# Mutating a helical minibinder against YoaW

The target is YoaW, from Bacillus: MQMKKYWICIAVFLLCFSGIHSAKAATTEFGSKTSFTLEGNAKEFHIENPGAVAADDYFLGYKFTIMNNSSCGLSMKLQRMALNGNFYTLSSKNYSGSWLNLSAQDKKSIDPYHKYRILVESSSNVCGPAYIKGLYGVEYYHFD

The starting design is a 63-residue minibinder: SEEIERRFERAKEALEKAGVKNSLSILEKLYGLVEKNPNSPKARRYEKYFDKYLDEVEREYIG

Here is the predicted structure of the unmutated complex.
């Protein structure tokens, strides 16, 4: 008998929580498309001026598919340039395993008035190439 | 505004002395946004980012 009241309270709480999460306008997917291969090397994607696009919130990230990961491991880092000009890591993820279509994605809220990069590194060229494709850059949110 | 200008000039001098030209360029850009847009709907946002940038410079280069 009392369980219906608790379910209603839980549902109202979840709806309020969902309302907070849905305060942002719909975003476009990351605006830059790429396809590349790694074999014991690194690829850098530089994002020089996120603030050139007017928005309320800014998210740096990527949404990649790794099509051939031969278990050598890939590191993908979201990085910001520090005041001294050196990059430091905001978020790092490692991907290994699956031979086909491994999903790789990350996203971080950023201050638009810094320089950023996405660093993709392979640990070795002995294991053969990794083929990566997808979207990267900055997602822009507007609160109208 | 005199306080904001004073913070800007102190931060600018510190970055110039340290030779960090990229960060100096960003500082000057942010100050320009704040100065040229005092009454825009986005003014609070520019001031927020500028204040955060100043805090970082002051912490790392001024102490």

The binder's second and third helices meet a patch of target strands and loops. Binder I26, L30, L33 and Y49 gather around target Y113, while binder S23, Y53, E56, V57, E60 and Y61 surround target L83. Salt bridges join binder R45 to target D56, and binder E56 to target R80.

All structures and mutational effects here come from prediction, not measurement. Each variant is made from, and compared with, the best design so far, called the reference.

## V57G

Binder V57, on helix 3, rests against target L83. With glycine there, predicted affinity is far lower, and the binder has no reliable placement. Glycine removes the nonpolar side chain and probably loosens the helix as well.

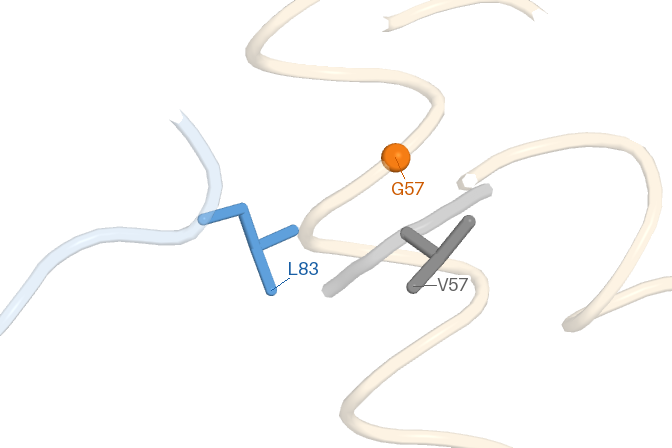
V57G beside target L83, overlaid on the reference pose, with the old side chain gray, the new residue orange and the target blue. These views use one predicted model apiece and draw its polar contacts as dashes; the text counts only contacts that most of the models share.

## K52S

Binder K52, also on helix 3, only grazes target D111. Serine brings a large predicted loss. It grazes D111 just as the lysine does, so the contacts do not explain the result.

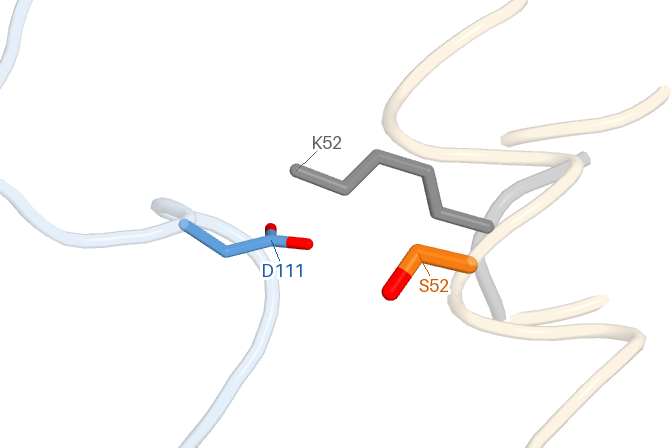
K52S beside target D111.

## R45N, Y49W, K52H and E60L

Along helix 3, binder R45 pairs with target D56, and Y49 lies against target D111, P112 and Y113. Binder K52 sits near target D111, and E60 touches target L83. The combination is disfavored by the calculation.

The asparagine keeps a hydrogen bond to the target D56 backbone but loses the salt bridge. The tryptophan adds target Y58, the histidine hydrogen-bonds to target D111, and the leucine adds target N84. Meanwhile binder S23 and I26 lose their contacts, so helix 3 may be gaining ground at the expense of helix 2.

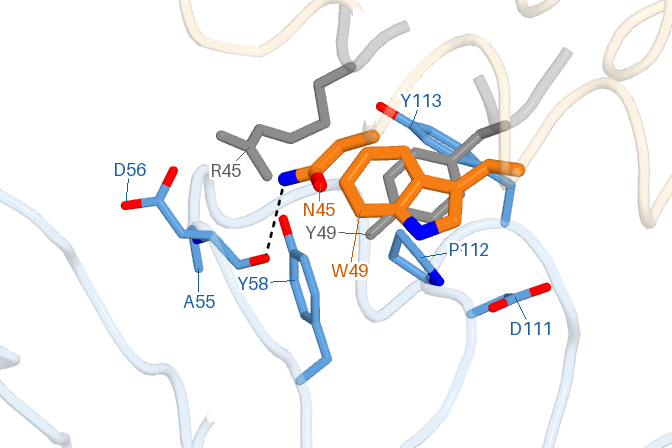
Y49W and R45N among target D56, Y58, D111, P112 and Y113.

## Y49R, Y53F and E60D

Binder Y49 covers the target's D111–Y113 stretch, Y53 meets target L83 and H114, and E60 also leans on L83. The modelled interaction gets much weaker.

The arginine still touches target P112 and Y113 and hydrogen-bonds to the target D56 backbone. Phenylalanine keeps the partners of Y53, while the shorter aspartate scarcely reaches L83. Losing the ring at 49 is a plausible cost, though these mutations cannot be separated.

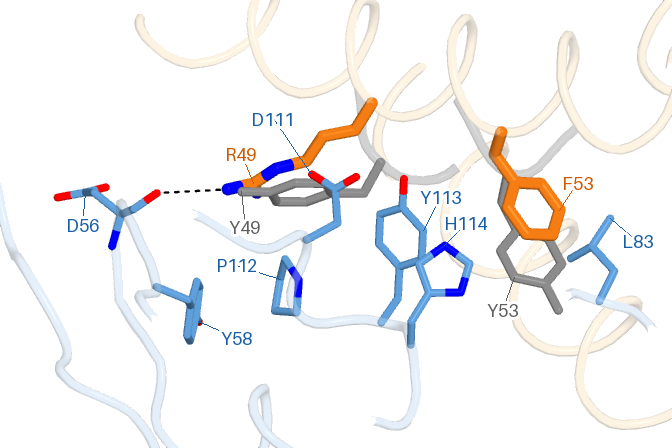
Y49R and Y53F with target D56, L83, P112, Y113 and H114.

## L30I

Binder L30, on helix 2, sits against target Y113. Exchanging it for its isomer is predicted to weaken binding greatly. Isoleucine still touches Y113, so no lost contact accounts for this. Branching next to the backbone may suit the helix, or the fit against the ring, less well.

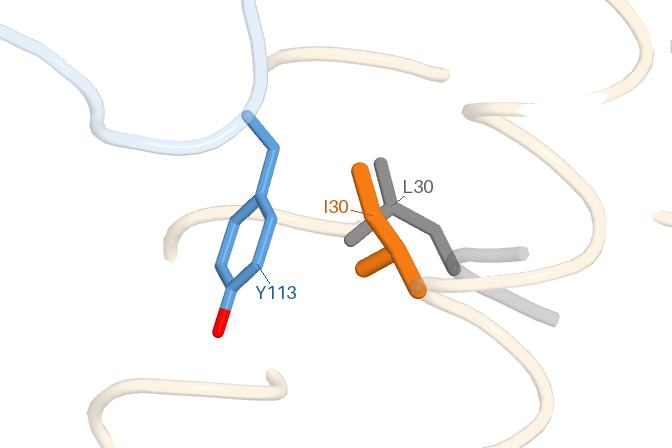
L30I against target Y113.

## L33Y

One turn along, binder L33 also touches target Y113. Tyrosine here is strongly disfavored by the calculation. It makes no lasting contact with the target, and binder Y46 meets Y113 instead. The larger ring probably does not fit the leucine's space, and the local packing rearranges.

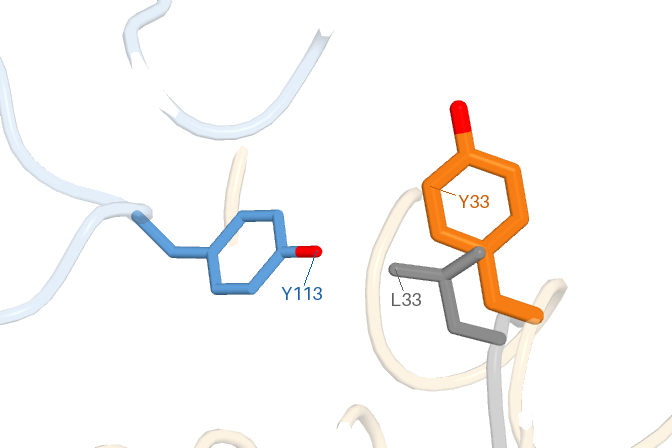
L33Y near target Y113.

## I26T, L30I and Y61F

Binder I26 and L30 both contact target Y113, while Y61, near the end of helix 3, contacts target L83. Predicted affinity is much lower. All three new residues keep those partners. L30I is costly alone and may suffice to explain the loss, leaving the other two mutations unresolved.

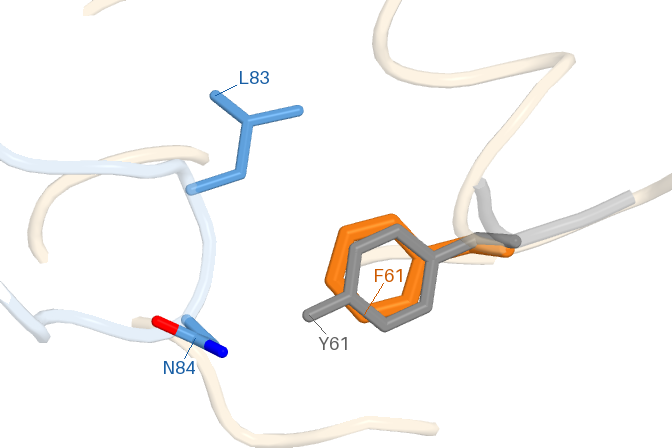
Y61F with target L83 and N84.

## Y49W

Binder Y49, which lies across target D111, P112 and Y113, now changes alone. The result is a predicted loss. Tryptophan keeps these contacts and adds target Y58, and binder K52 forms a salt bridge with target D111. Touching more of the target need not mean fitting it better, and the indole may sit less comfortably on this loop.

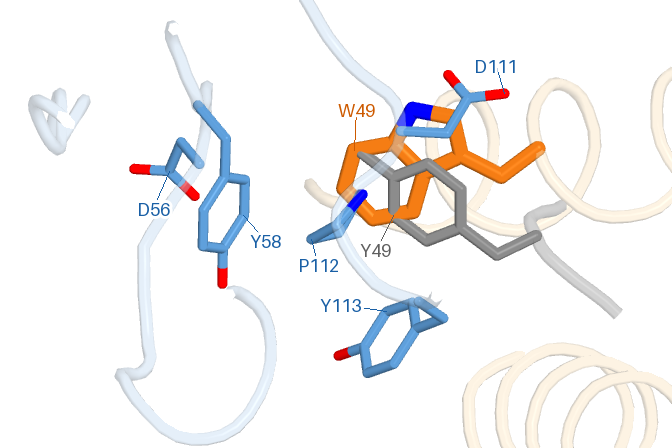
Y49W among target Y58, D111, P112 and Y113.

## F8Y, L30I and E60L

Binder F8, on helix 1, has no regular target partner, whereas L30 touches target Y113 and E60 touches target L83. Together the mutations are predicted to weaken binding sharply. No dependable bound arrangement emerges, and L30I is again the likeliest contributor.

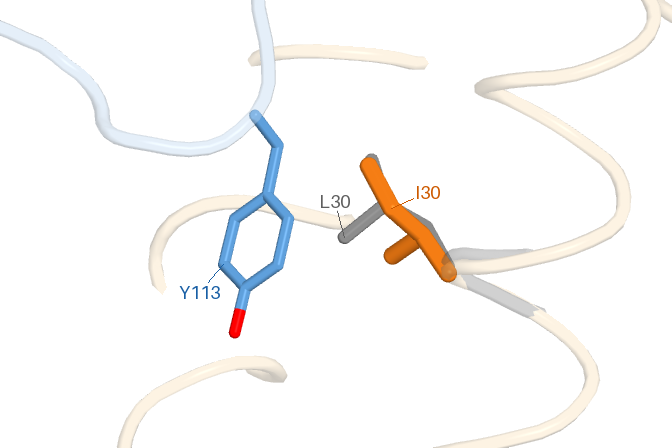
L30I beside target Y113, superimposed on the reference pose.

## S23A, L30I, E56F and Y61F

Binder S23 hydrogen-bonds to the backbone of target L83, a residue that binder E56 and Y61 also touch. E56 pairs with target R80, and binder L30 meets target Y113. The predicted loss is large, and the docking becomes uncertain. Besides carrying L30I, this variant removes the hydroxyl and carboxylate behind those polar links, which may add to the cost.

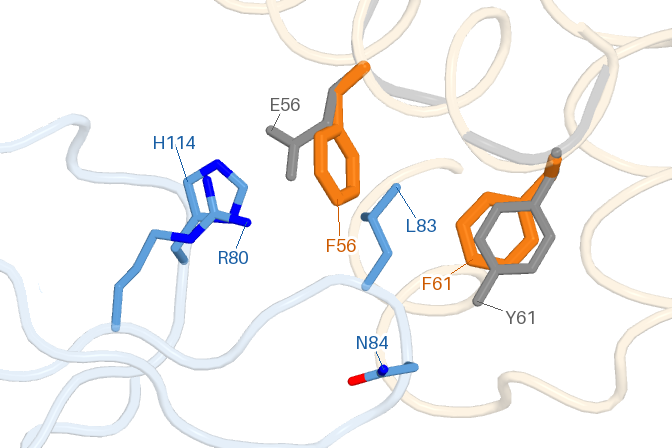
E56F and Y61F near target R80, L83, N84 and H114, placed on the reference pose.

## P38K, K52S and Y61F

Binder P38 lies in the loop between helices 2 and 3, without a stable target contact. Binder K52 brushes target D111, and Y61 rests on target L83. Predicted affinity is higher, and all three mutations pass into the new reference.

The contacts at these positions hardly change and offer no explanation. Since K52S alone is a large predicted loss, P38K, Y61F or both apparently offset it or alter its effect. A more flexible loop or a less polar ring beside L83 could contribute.

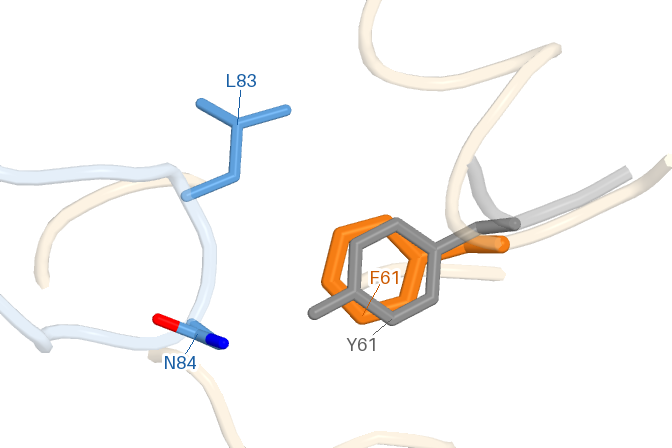
Y61F next to target L83 and N84.

## V20Q

Binder V20, in the loop before helix 2, touches target N84. Glutamine is favored by the calculation and is carried forward.

It makes no persistent target contact itself. Binder E56 gains a hydrogen bond to the target L83 backbone, and binder E60 now meets N84. In exchange, binder N22 loses its hold on target K115, and binder S23 its hydrogen bond to L83. The benefit seems indirect, perhaps a shift that seats helix 3 better against this target loop.

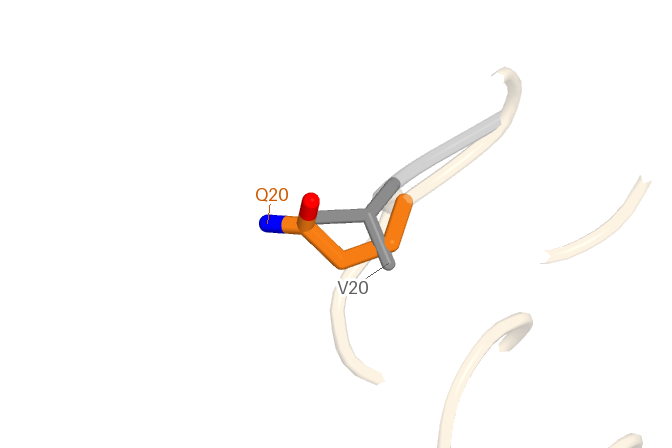
V20Q, with the previous binder superimposed on the new pose.

## E56Y

Binder E56 now pairs with target R80 and engages target L83 through both packing and a backbone hydrogen bond. With tyrosine, the modelled interaction gets far weaker, and no convincing complex forms. A neutral, bulky ring cannot reproduce the salt bridge, which is probably much of the reason.

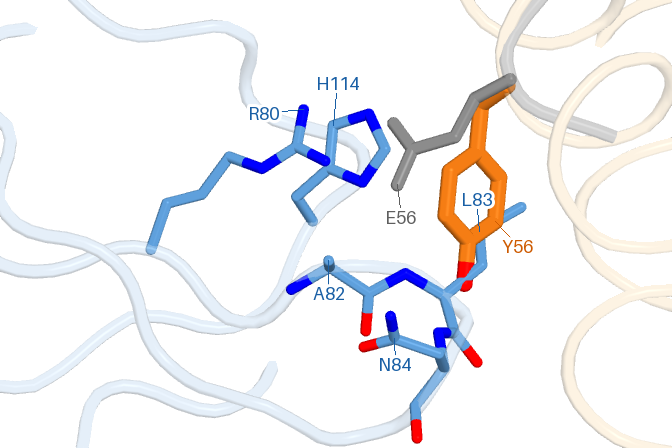
E56Y near target R80, A82, L83 and N84, overlaid on the reference pose.

## L30M, L33M, E56I and E60K

Binder L30 and L33 flank target Y113, E56 links target R80 and L83, and E60 touches target N84. This set is heavily disfavored by the calculation, and its placement is too uncertain to read contacts from. Removing the glutamate at 56 is a likely cause, and a lysine at 60 may further discourage approach to R80.

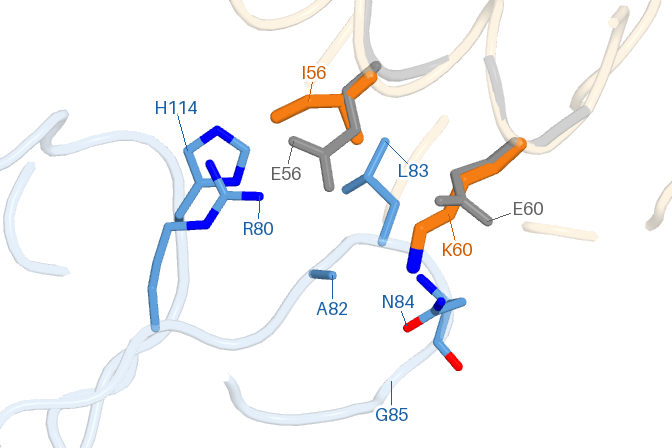
E56I and E60K near target R80, L83 and N84, set on the reference pose.

## L33T, Y49L, E56Q and E60Q

Binder L33 and Y49 share target Y113, while E56 holds target R80 and L83, and E60 meets target N84. Predicted affinity falls steeply, with no well-defined binding mode. Glutamine keeps roughly the shape of glutamate without its charge. That fits a need for an acid at 56, although the smaller residues around Y113 could also be responsible.

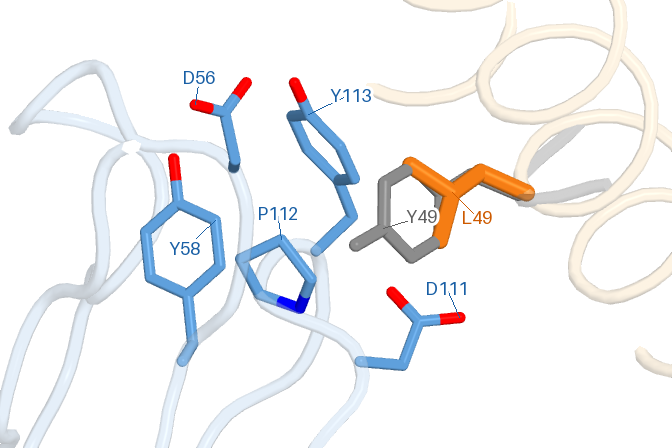
Y49L with target Y58, D111, P112 and Y113, overlaid on the reference pose.

## Y53R

Binder Y53 lies against target L83 and H114. Arginine gives a large predicted loss. It hydrogen-bonds to H114 and the target Y113 backbone but leaves L83, and binder E56 loses its hydrogen bond to L83 too. The new polar links apparently cannot replace a ring packed against that leucine.

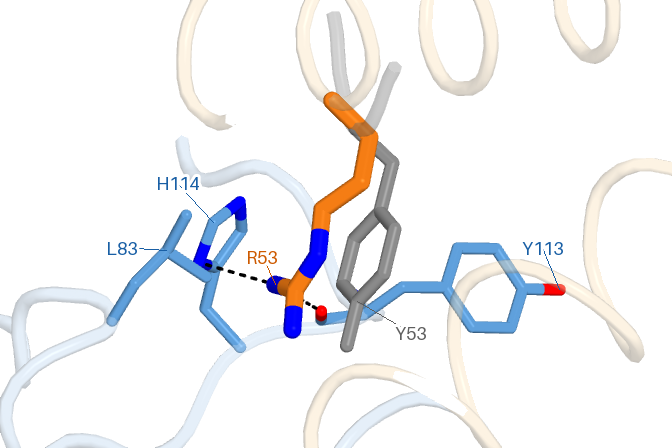
Y53R among target L83, Y113 and H114.

## N22E, S25A, E47K and E60L

Binder N22 only skims target K115, binder S25 and E47 have no regular target partners, and E60 touches target N84. The mutations are predicted to strengthen binding, and this variant becomes the reference.

Binder E22 forms a salt bridge with K115, L60 covers target L83 as well as N84, and binder I26 is back against target Y113. Charge pairing and nonpolar packing are both plausible sources of the gain, and alanine may steady helix 2. None is isolated here, and E60L also occurs in two earlier predicted losses.

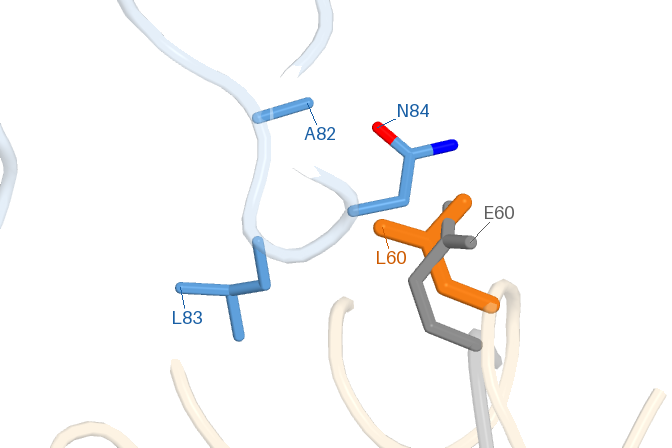
E60L against target A82, L83 and N84.

## E22V, Y49L, S52Y and E56K

Binder E22 and E56 pair with target K115 and R80, respectively. Binder Y49 covers target D111–Y113, and S52 lightly touches target R80 and D111. The modelled interaction becomes much weaker, and the binder cannot be positioned reliably. Both acids are gone, and lysine at 56 would face the like charge of R80, which may well contribute.

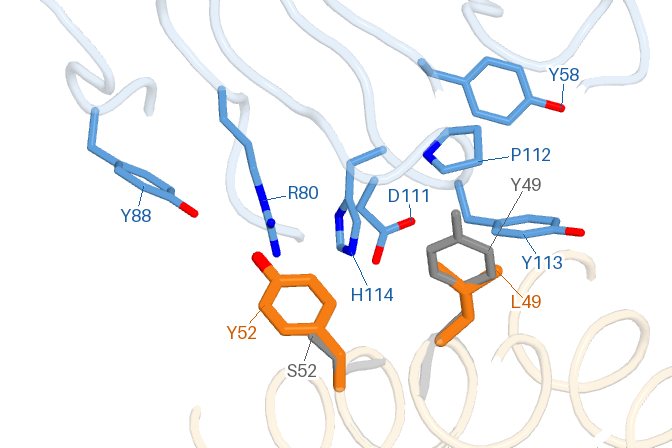
Y49L and S52Y near target R80, D111, P112 and Y113, placed on the reference pose.

## Y49R, Y53V and E56W

Binder Y49 rests on target D111–Y113, Y53 spans target L83, Y113 and H114, and E56 engages target R80 and L83. Predicted affinity is far lower, with no trustworthy bound geometry. Changing three successive turns of helix 3 probably dismantles the middle of the interface.

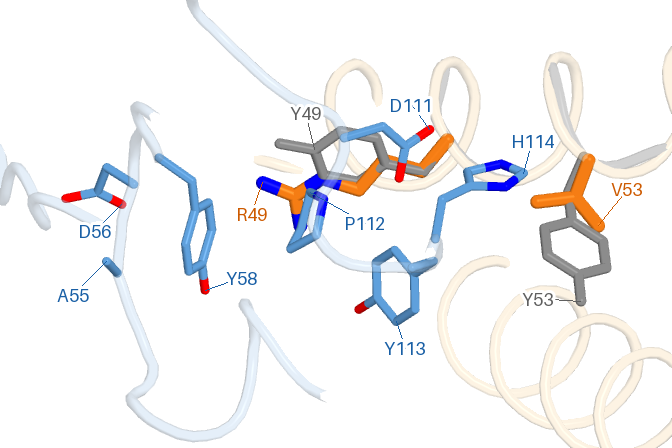
Y49R and Y53V near target D56, P112, Y113 and H114, superimposed on the reference pose.

## The final design and what YoaW asks of a binder

The best design carries V20Q, N22E, S25A, P38K, E47K, K52S, E60L and Y61F. Its interface is confidently modelled, and its predicted affinity is far higher than that of the start.

Its sequence is: SEEIERRFERAKEALEKAGQKESLAILEKLYGLVEKNKNSPKARRYKKYFDSYLDEVERLFIG

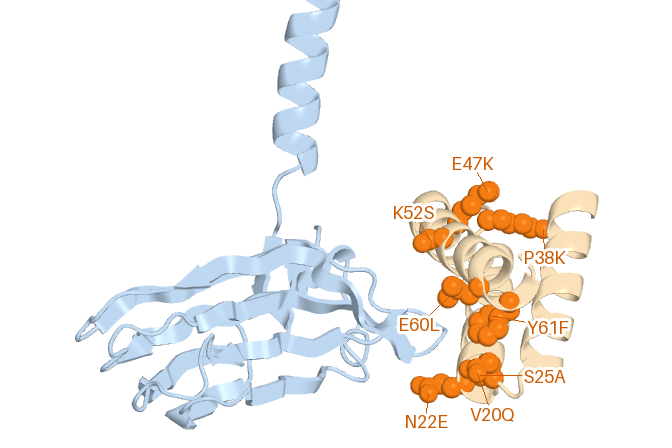
The final complex, with the target pale blue, the binder pale orange and side chains that differ from the start as orange spheres.

The predictions favor a binder that fits closely around two target loop residues, Y113 and L83. Around Y113, the binder keeps isoleucine at 26, with leucine preferred to isoleucine at 30 and tyrosine to tryptophan at 49. Leucine is also preferred to tyrosine at 33, although it is not among the final contacts. Around L83, the favored binder offers tyrosine at 53, leucine at 60 and phenylalanine at 61, the last two supported only in combination with other mutations.

Complementary charges frame this packing: binder E56 with target R80, binder R45 with target D56, and binder E22 with target K115. The case for glutamate at 56 is the firmest, since every variant that replaces it, alone or in company, is a large predicted loss. In the binder loop at 20, glutamine is favored over valine despite making no lasting contact.

The calculations argue against glycine at binder position 57, arginine at 53, and serine at 52 introduced alone into the starting design. They also discourage enlarging a well-fitted side chain for the sake of extra contacts. The predicted gains all leave binder L30, Y49, Y53 and E56 in place and adjust the positions around them.